Student: The target is a HIT domain-containing protein: MTLFSKIVAGEIPSYRCAENEEFYAFLDISPLSQGHTLVIPKREEDYFFDLTDEELSRMMVFTKRVARAIKTAFPCLKVGMAVLGLEVNHAHIHLVPMKTEGDMDFRKEKLQLSAEEMQQTAHKILTTFEAEK

The starting nanobody, numbered sequentially, is: EVQLVESGGGLVQAGGSLRLSCVASGITLKNRILAWYRQPPGNERDWVATIINSNLSYADSVKGRFTVSRDNAKNTLYLQMNSLEPEDTATYYCWDNRDDIWGQGTLVTVSS

This is the structural model for those sequences.
Amino acid sequence: MTLFSKIVAGEIPSYRCAENEEFYAFLDISPLSQGHTLVIPKREEDYFFDLTDEELSRMMVFTKRVARAIKTAFPCLKVGMAVLGLEVNHAHIHLVPMKTEGDMDFRKEKLQLSAEEMQQTAHKILTTFEAEK
Amino acid sequence: EVQLVESGGGLVQAGGSLRLSCVASGITLKNRILAWYRQPPGNERDWVATIINSNLSYADSVKGRFTVSRDNAKNTLYLQMNSLEPEDTATYYCWDNRDDIWGQGTLVTVSS
């Protein structure tokens, strides 16, 4: 079981931002900016591009909804998107609120947010995501 | 061959302290996502703590009492356990996220 499968199972706590039957979204605990969110399939798959066409299509629609919730919840110019995948062997999309392109520099020093700040951030995104029905 | 070896377990009285070590071979622990788990007698394995870069996360039951750390020069993950309670009695395992590898475990017994 991957780290992210353990998070989906509730074994390791996370800051939940959005969820449906197939996908889970939660805050990156080493964020590039406030609201940096990861979107994952609940089905354990290592390589993002080994997901089926149907899974990718549904995942992208879910990701779009999450990105809209992030943008509504936090002032940013745009939400950046990236797939890397070398640190955790579980397919995931990074969604990063950007004010500049430098906000997407994965080599930069990460933010240190308190548990309270993380909880409030995730709650704001989740509330916004759920209001879109 | 990749191996994680826990040590430092033993018998300790309630209120006492222990420091567990997890020494890695065949991999370098720097920049890895690592965790401590524990399995109480007759129970399932429970998550205790995770280290991701400089970010540390703890189960509510151990917050303020346990501290996870990594010494990259010694290729070792540590768990400092303070103010131990009988409920902390378990076999403690370290886990490496990237290769999904577990150590053999080290037994901690906390007596009343």
């Amino acid at each position: 079981m991957t780290l992210f499968s353990k998070i989906v199972a509730g074994e390791i706590p996370s800051y939940r931002c959005a969820e449906n039957e197939e996908f889970y979204a939660f805050l990156d605990i080493s964020p590039l900016s406030q609201g940096h969110t990861l979107v994952i399939p609940k089905r354990e798959e290592d390589y993002f591009f080994d997901l089926t066409d149907e899974e990718l299509s549904r995942m992208m629609v879910f990701t779009k909804r999450v990105a809209r919730a992030i943008k509504t919840a936090f002032p940013c110019l745009k939400v950046g998107m990236a797939v890397l995948g070398l640190e955790v062997n579980h397919a995931h999309i990074h969604l990063v609120p950007m004010k500049t392109e430098g906000d997407m520099d994965f080599r930069k020093e990460k933010l240190q947010l308190s548990a309270e700040e993380m909880q409030q951030t995730a709650h704001k995104i989740l509330t916004t995501f759920e209001a879109e029905k | 061959e990749v191996q994680l070896v826990e040590s430092g377990g033993g018998l300790v009285q309630a209120g006492g302290s222990l420091r567990l070590s997890c020494v890695a071979s065949g991999i370098t622990l720097k920049n890895r996502i690592l965790a401590w788990y524990r399995q109480p007698p007759g129970n399932e394995r429970d998550w205790v703590a995770t280290i991701i870069n400089s970010n540390l996360s703890y189960a509510d039951s151990v917050k303020g009492r346990f501290t996870v750390s990594r010494d990259n020069a010694k290729n070792t993950l540590y768990l400092q356990m303070n103010s131990l309670e009988p409920e902390d009695t378990a076999t403690y395992y370290c886990w490496d996220n990237r290769d999904d590898i577990w150590g053999q475990g080290t037994l901690v017994t906390v007596s009343s």

Tutor: All structures and effects on binding discussed here are computed predictions, not laboratory measurements.

Student: What does R98K do in CDR3?

Tutor: It is predicted to bind more tightly and becomes the baseline. Arginine hydrogen-bonds to target N89 only through its backbone. Lysine keeps that bond, adds side-chain bonds to N89 and the target's L86 backbone, and rests against N89. The slimmer tip seems to fit this loop better.

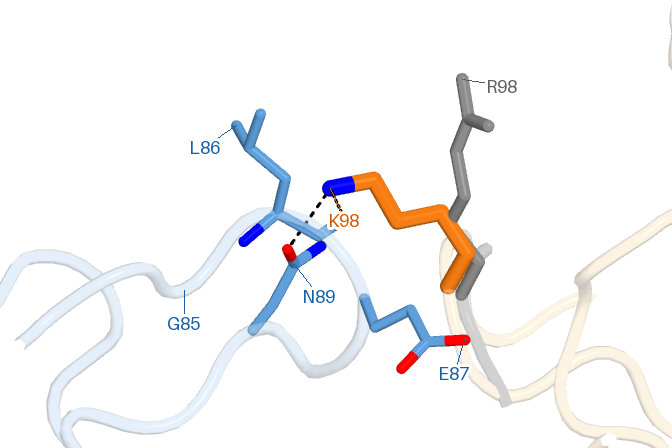
R98K near target L86, E87 and N89, with the old side chain gray, the new one orange and target residues blue. In every panel, a dashed line is a polar contact in that particular model; the text goes by what most predictions agree on, which may be fewer bonds.

Student: And I52F, in CDR2?

Tutor: That variant ranks worse. Isoleucine lies against target I29, whereas the ring meets target S30 and E87 instead. Giving up a hydrophobic partner for polar ones may be the cost.

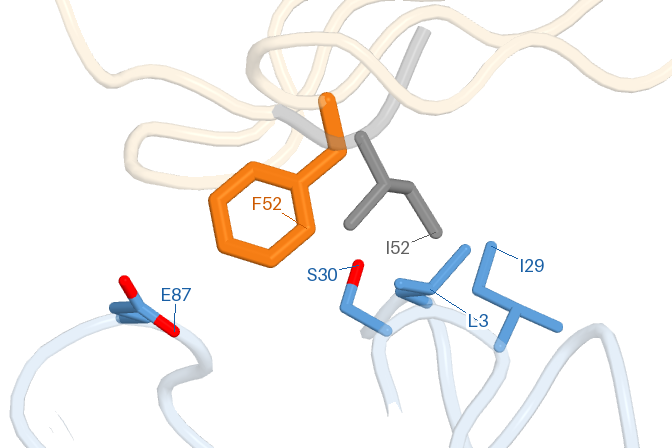
I52F beside target I29, S30 and E87.

Student: How about W95D in CDR3?

Tutor: It scores far below the baseline. Tryptophan covers L3 and K6 on a target helix; with aspartate, the model cannot place the nanobody reliably. A small charged group probably cannot replace that broad nonpolar surface.

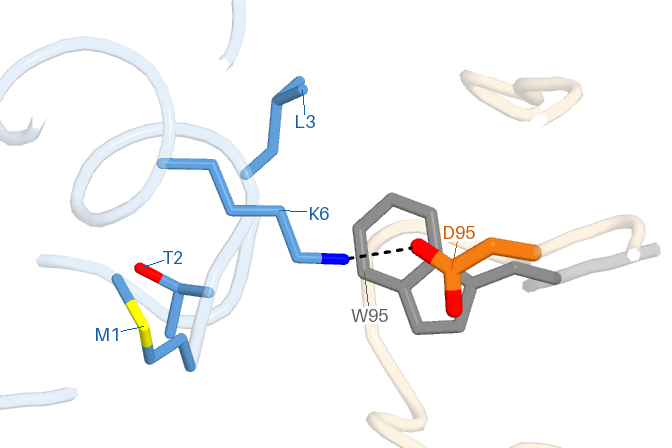
W95D near target L3 and K6.

Student: Suppose N55Q in CDR2 comes with W95R?

Tutor: The pair ranks far worse, with no dependable binding geometry. Binder N55 normally touches target I29 and hydrogen-bonds to its backbone and to target S30. Losing the tryptophan could explain the result alone, so glutamine's effect remains unknown.

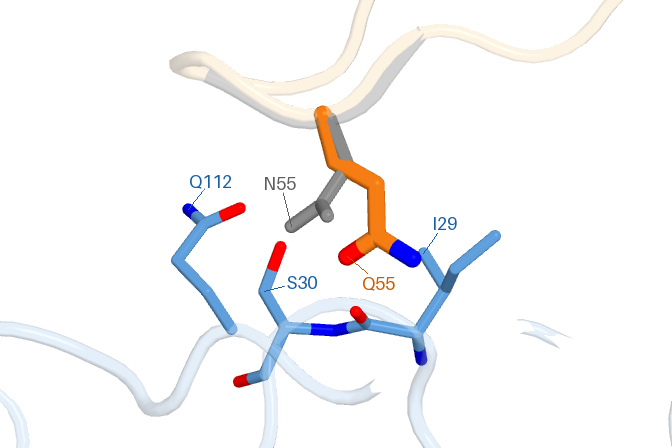
N55Q, overlaid on the baseline's pose, near target I29, S30 and Q112.

Student: What about L56I in CDR2?

Tutor: This one scores above the baseline and is carried forward. Neither side chain touches the target consistently, though binder I52 gains contact with target S30. The branching next to the backbone might adjust the loop, but direct contacts offer no explanation.

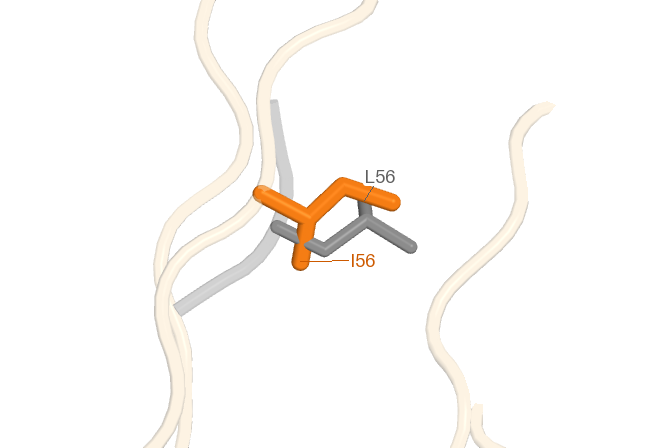
L56I, with no target residue close enough to draw.

Student: And N97D in CDR3?

Tutor: It is predicted to bind more weakly. Asparagine hydrogen-bonds to the backbone of target E87; aspartate instead touches target L3 and bonds to its backbone. CDR2 also loses contacts with target S30 and Q112. Aspartate lacks the amide's hydrogen-bond donor and brings negative charge near E87, and either could matter.

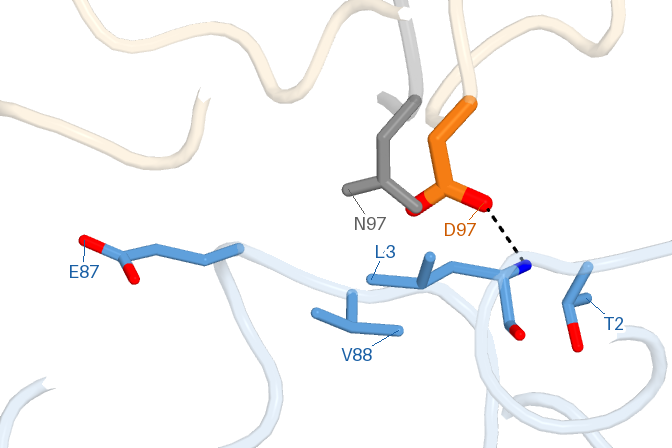
N97D near target L3 and E87.

Student: What happens with W95Y?

Tutor: The variant ranks far worse, and its placement becomes uncertain. Tyrosine is aromatic but smaller, with a polar tip. Together with the aspartate result, this suggests that target L3 and K6 need tryptophan's larger double ring.

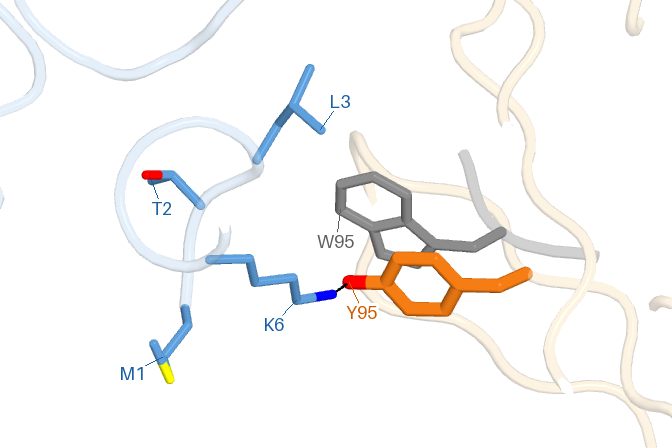
W95Y beside target L3 and K6.

Student: How does N53E fare in CDR2?

Tutor: It ranks about level, so the baseline keeps asparagine. Glutamate trades a hydrogen bond to target S30 for a salt bridge with target K110, but also approaches the target's negative E87. The gain and the penalties plausibly cancel.

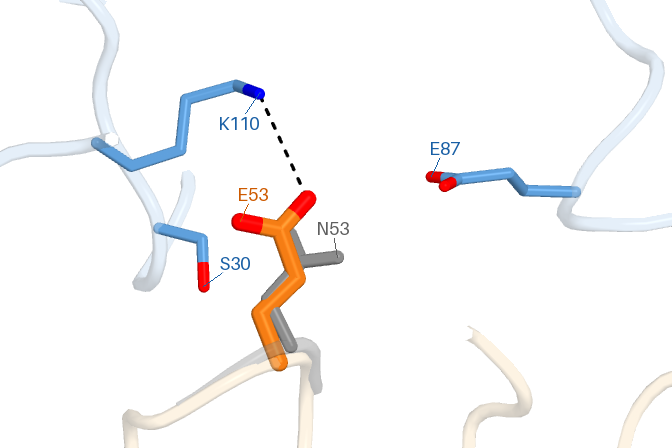
N53E among target S30, E87 and K110.

Student: And I52L?

Tutor: Leucine scores below the baseline. It touches target I29 and S30 just as isoleucine does, and binder K98 gains contact with target N89, but binder N53 loses its bond to S30. The different branching may disturb that neighbor.

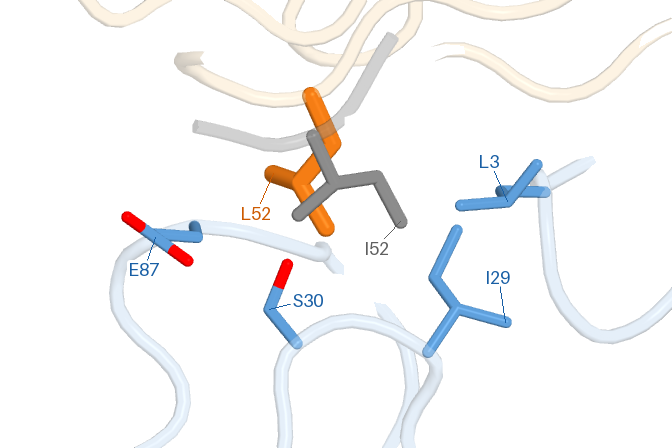
I52L near target I29, S30 and E87.

Student: What does S57D do in CDR2?

Tutor: It ranks better and joins the baseline. Serine only grazes target I29, while aspartate brushes target P13, Y15 and I29. Binder K98 also settles against target N89. Such faint changes do not clearly explain the gain.

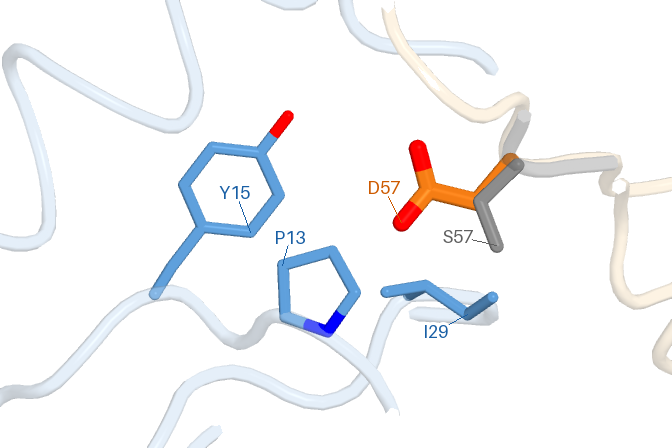
S57D near target P13, Y15 and I29.

Student: What if I33F in CDR1 accompanies K98V?

Tutor: Together they score far below the baseline, and no trustworthy complex emerges. Valine cannot make lysine's side-chain bonds to target L86 and N89, while phenylalanine may crowd target L3, which isoleucine touches. Either replacement could be responsible.

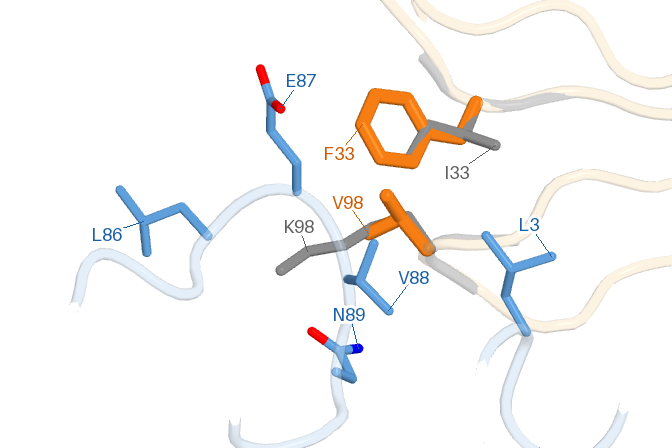
I33F and K98V near target L3, L86 and N89.

Student: And I52N?

Tutor: The prediction is weaker binding. Asparagine still touches target I29 and now hydrogen-bonds to target S30. Elsewhere, binder N97 gains contact with target L3, while binder K98 stops resting against target N89. The new bonds apparently fail to repay the cost of tucking in a polar amide.

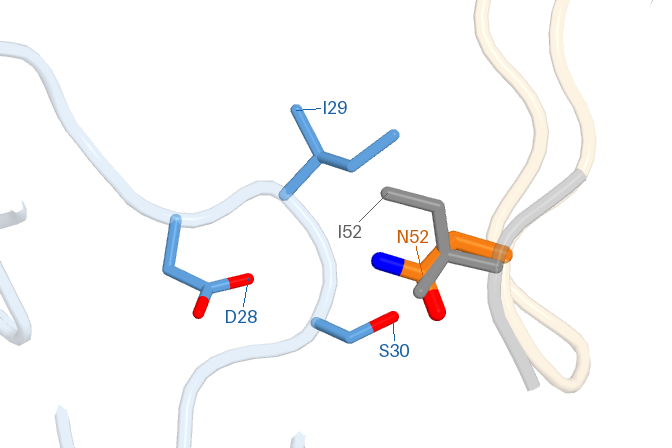
I52N beside target D28, I29 and S30.

Student: How about N97L with D100S, both in CDR3?

Tutor: That variant ranks far worse, with no convincing placement on the target. In the baseline, these residues hydrogen-bond to the backbones of target E87 and M1, respectively. Leucine's side chain cannot do so and serine may be too short, but their effects cannot be separated.

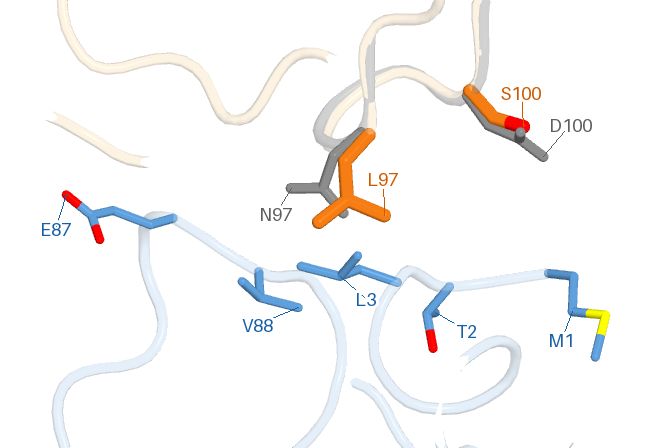
N97L and D100S, overlaid on the baseline's pose, near target M1, L3 and E87.

Student: What about I52K with S54N in CDR2?

Tutor: The combination is predicted to bind more tightly and becomes the baseline. Lysine preserves the contacts with target I29 and S30 and adds salt bridges to target D28 and E87. Binder N54 keeps the backbone bond to target Q112 but lacks serine's side-chain bond. In CDR3, N97 gains contact with target L3 and D100 loses its bond to target M1. The salt bridges are an appealing explanation, though neither replacement is tested alone.

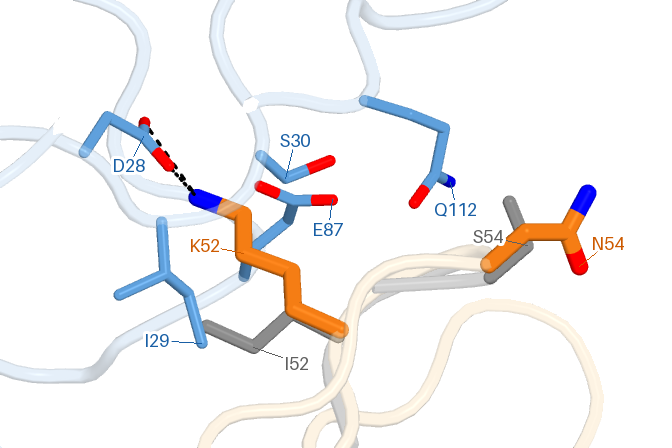
I52K and S54N near target D28, E87 and Q112.

Student: And K52I with N54A?

Tutor: These score below the baseline. The salt bridges vanish, and the CDR3 shifts reverse. Alanine still bonds to target Q112 through its backbone, which points toward lysine's charge as the important difference without proving it.

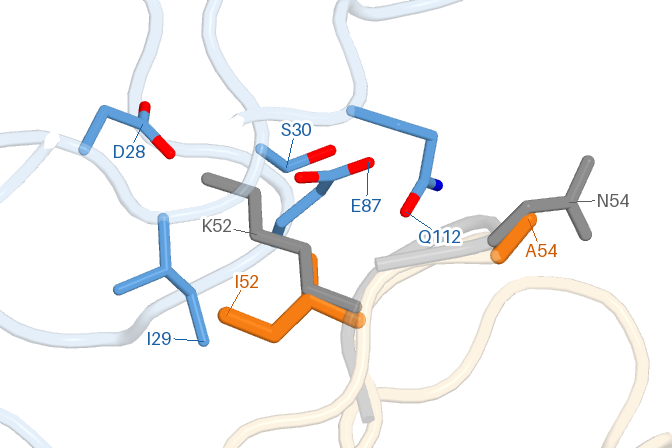
K52I and N54A near target D28, E87 and Q112.

Student: What does D100M do?

Tutor: It ranks far worse, leaving the binding arrangement unresolved. Aspartate only skims target M1 in this baseline, so the contacts do not explain the drop. Its charge may suit the target's amino terminus, or it may support CDR3's shape.

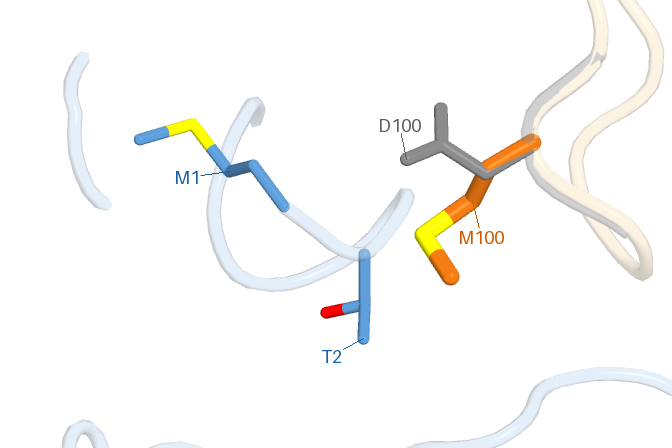
D100M, overlaid on the baseline's pose, near target M1 and T2.

Student: And N55S?

Tutor: Serine is predicted to bind more weakly. Asparagine hydrogen-bonds to target S30 and the backbones of target I29 and L111. Serine retains the I29 bond, still touches S30 and gains a bond to target Q112, but loses the S30 and L111 bonds and the nonpolar contact with I29. It seems too short to bridge these loops as well.

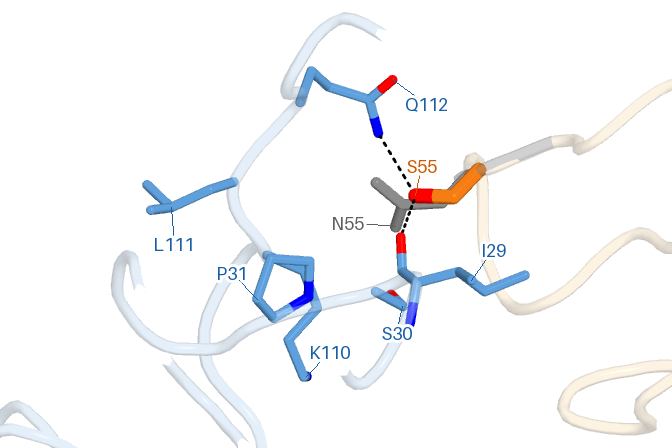
N55S among target I29, S30, L111 and Q112.

Student: Which design comes out best overall?

Tutor: The one carrying I52K, S54N, L56I, S57D and R98K. It ranks far better than the start and has a confidently modelled interface: EVQLVESGGGLVQAGGSLRLSCVASGITLKNRILAWYRQPPGNERDWVATIKNNNIDYADSVKGRFTVSRDNAKNTLYLQMNSLEPEDTATYYCWDNKDDIWGQGTLVTVSS

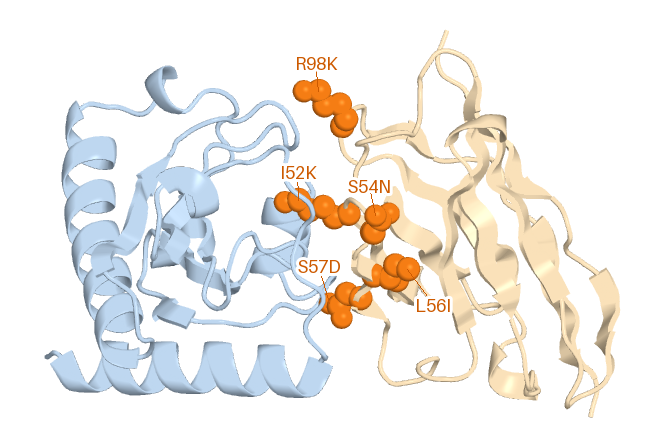
The final complex, with the target pale blue, the binder pale orange and side chains that differ from the start as orange spheres.

Student: So what does this target want from a binder?

Tutor: The predictions favor nonpolar cover near the target's amino terminus and well-placed polar groups along its loops. Binder W95 covers target L3 and K6, with binder I33 also against L3. Framework Y37 and W47 meet target E11, I12 and P13, although neither is varied here.

In CDR2, they favor lysine at 52, whose long chain lies against target I29 and whose charge reaches target D28 and E87, and asparagine at 55 to link the target's loops. Isoleucine at 56 and aspartate at 57 help for less clear reasons. In CDR3, they favor asparagine at 97 for the target's E87 backbone, lysine at 98 for target L86 and N89, and aspartate at 100.

They argue against replacing W95, even with tyrosine, and against phenylalanine, leucine or asparagine at 52, serine at 55, aspartate at 97 and methionine at 100.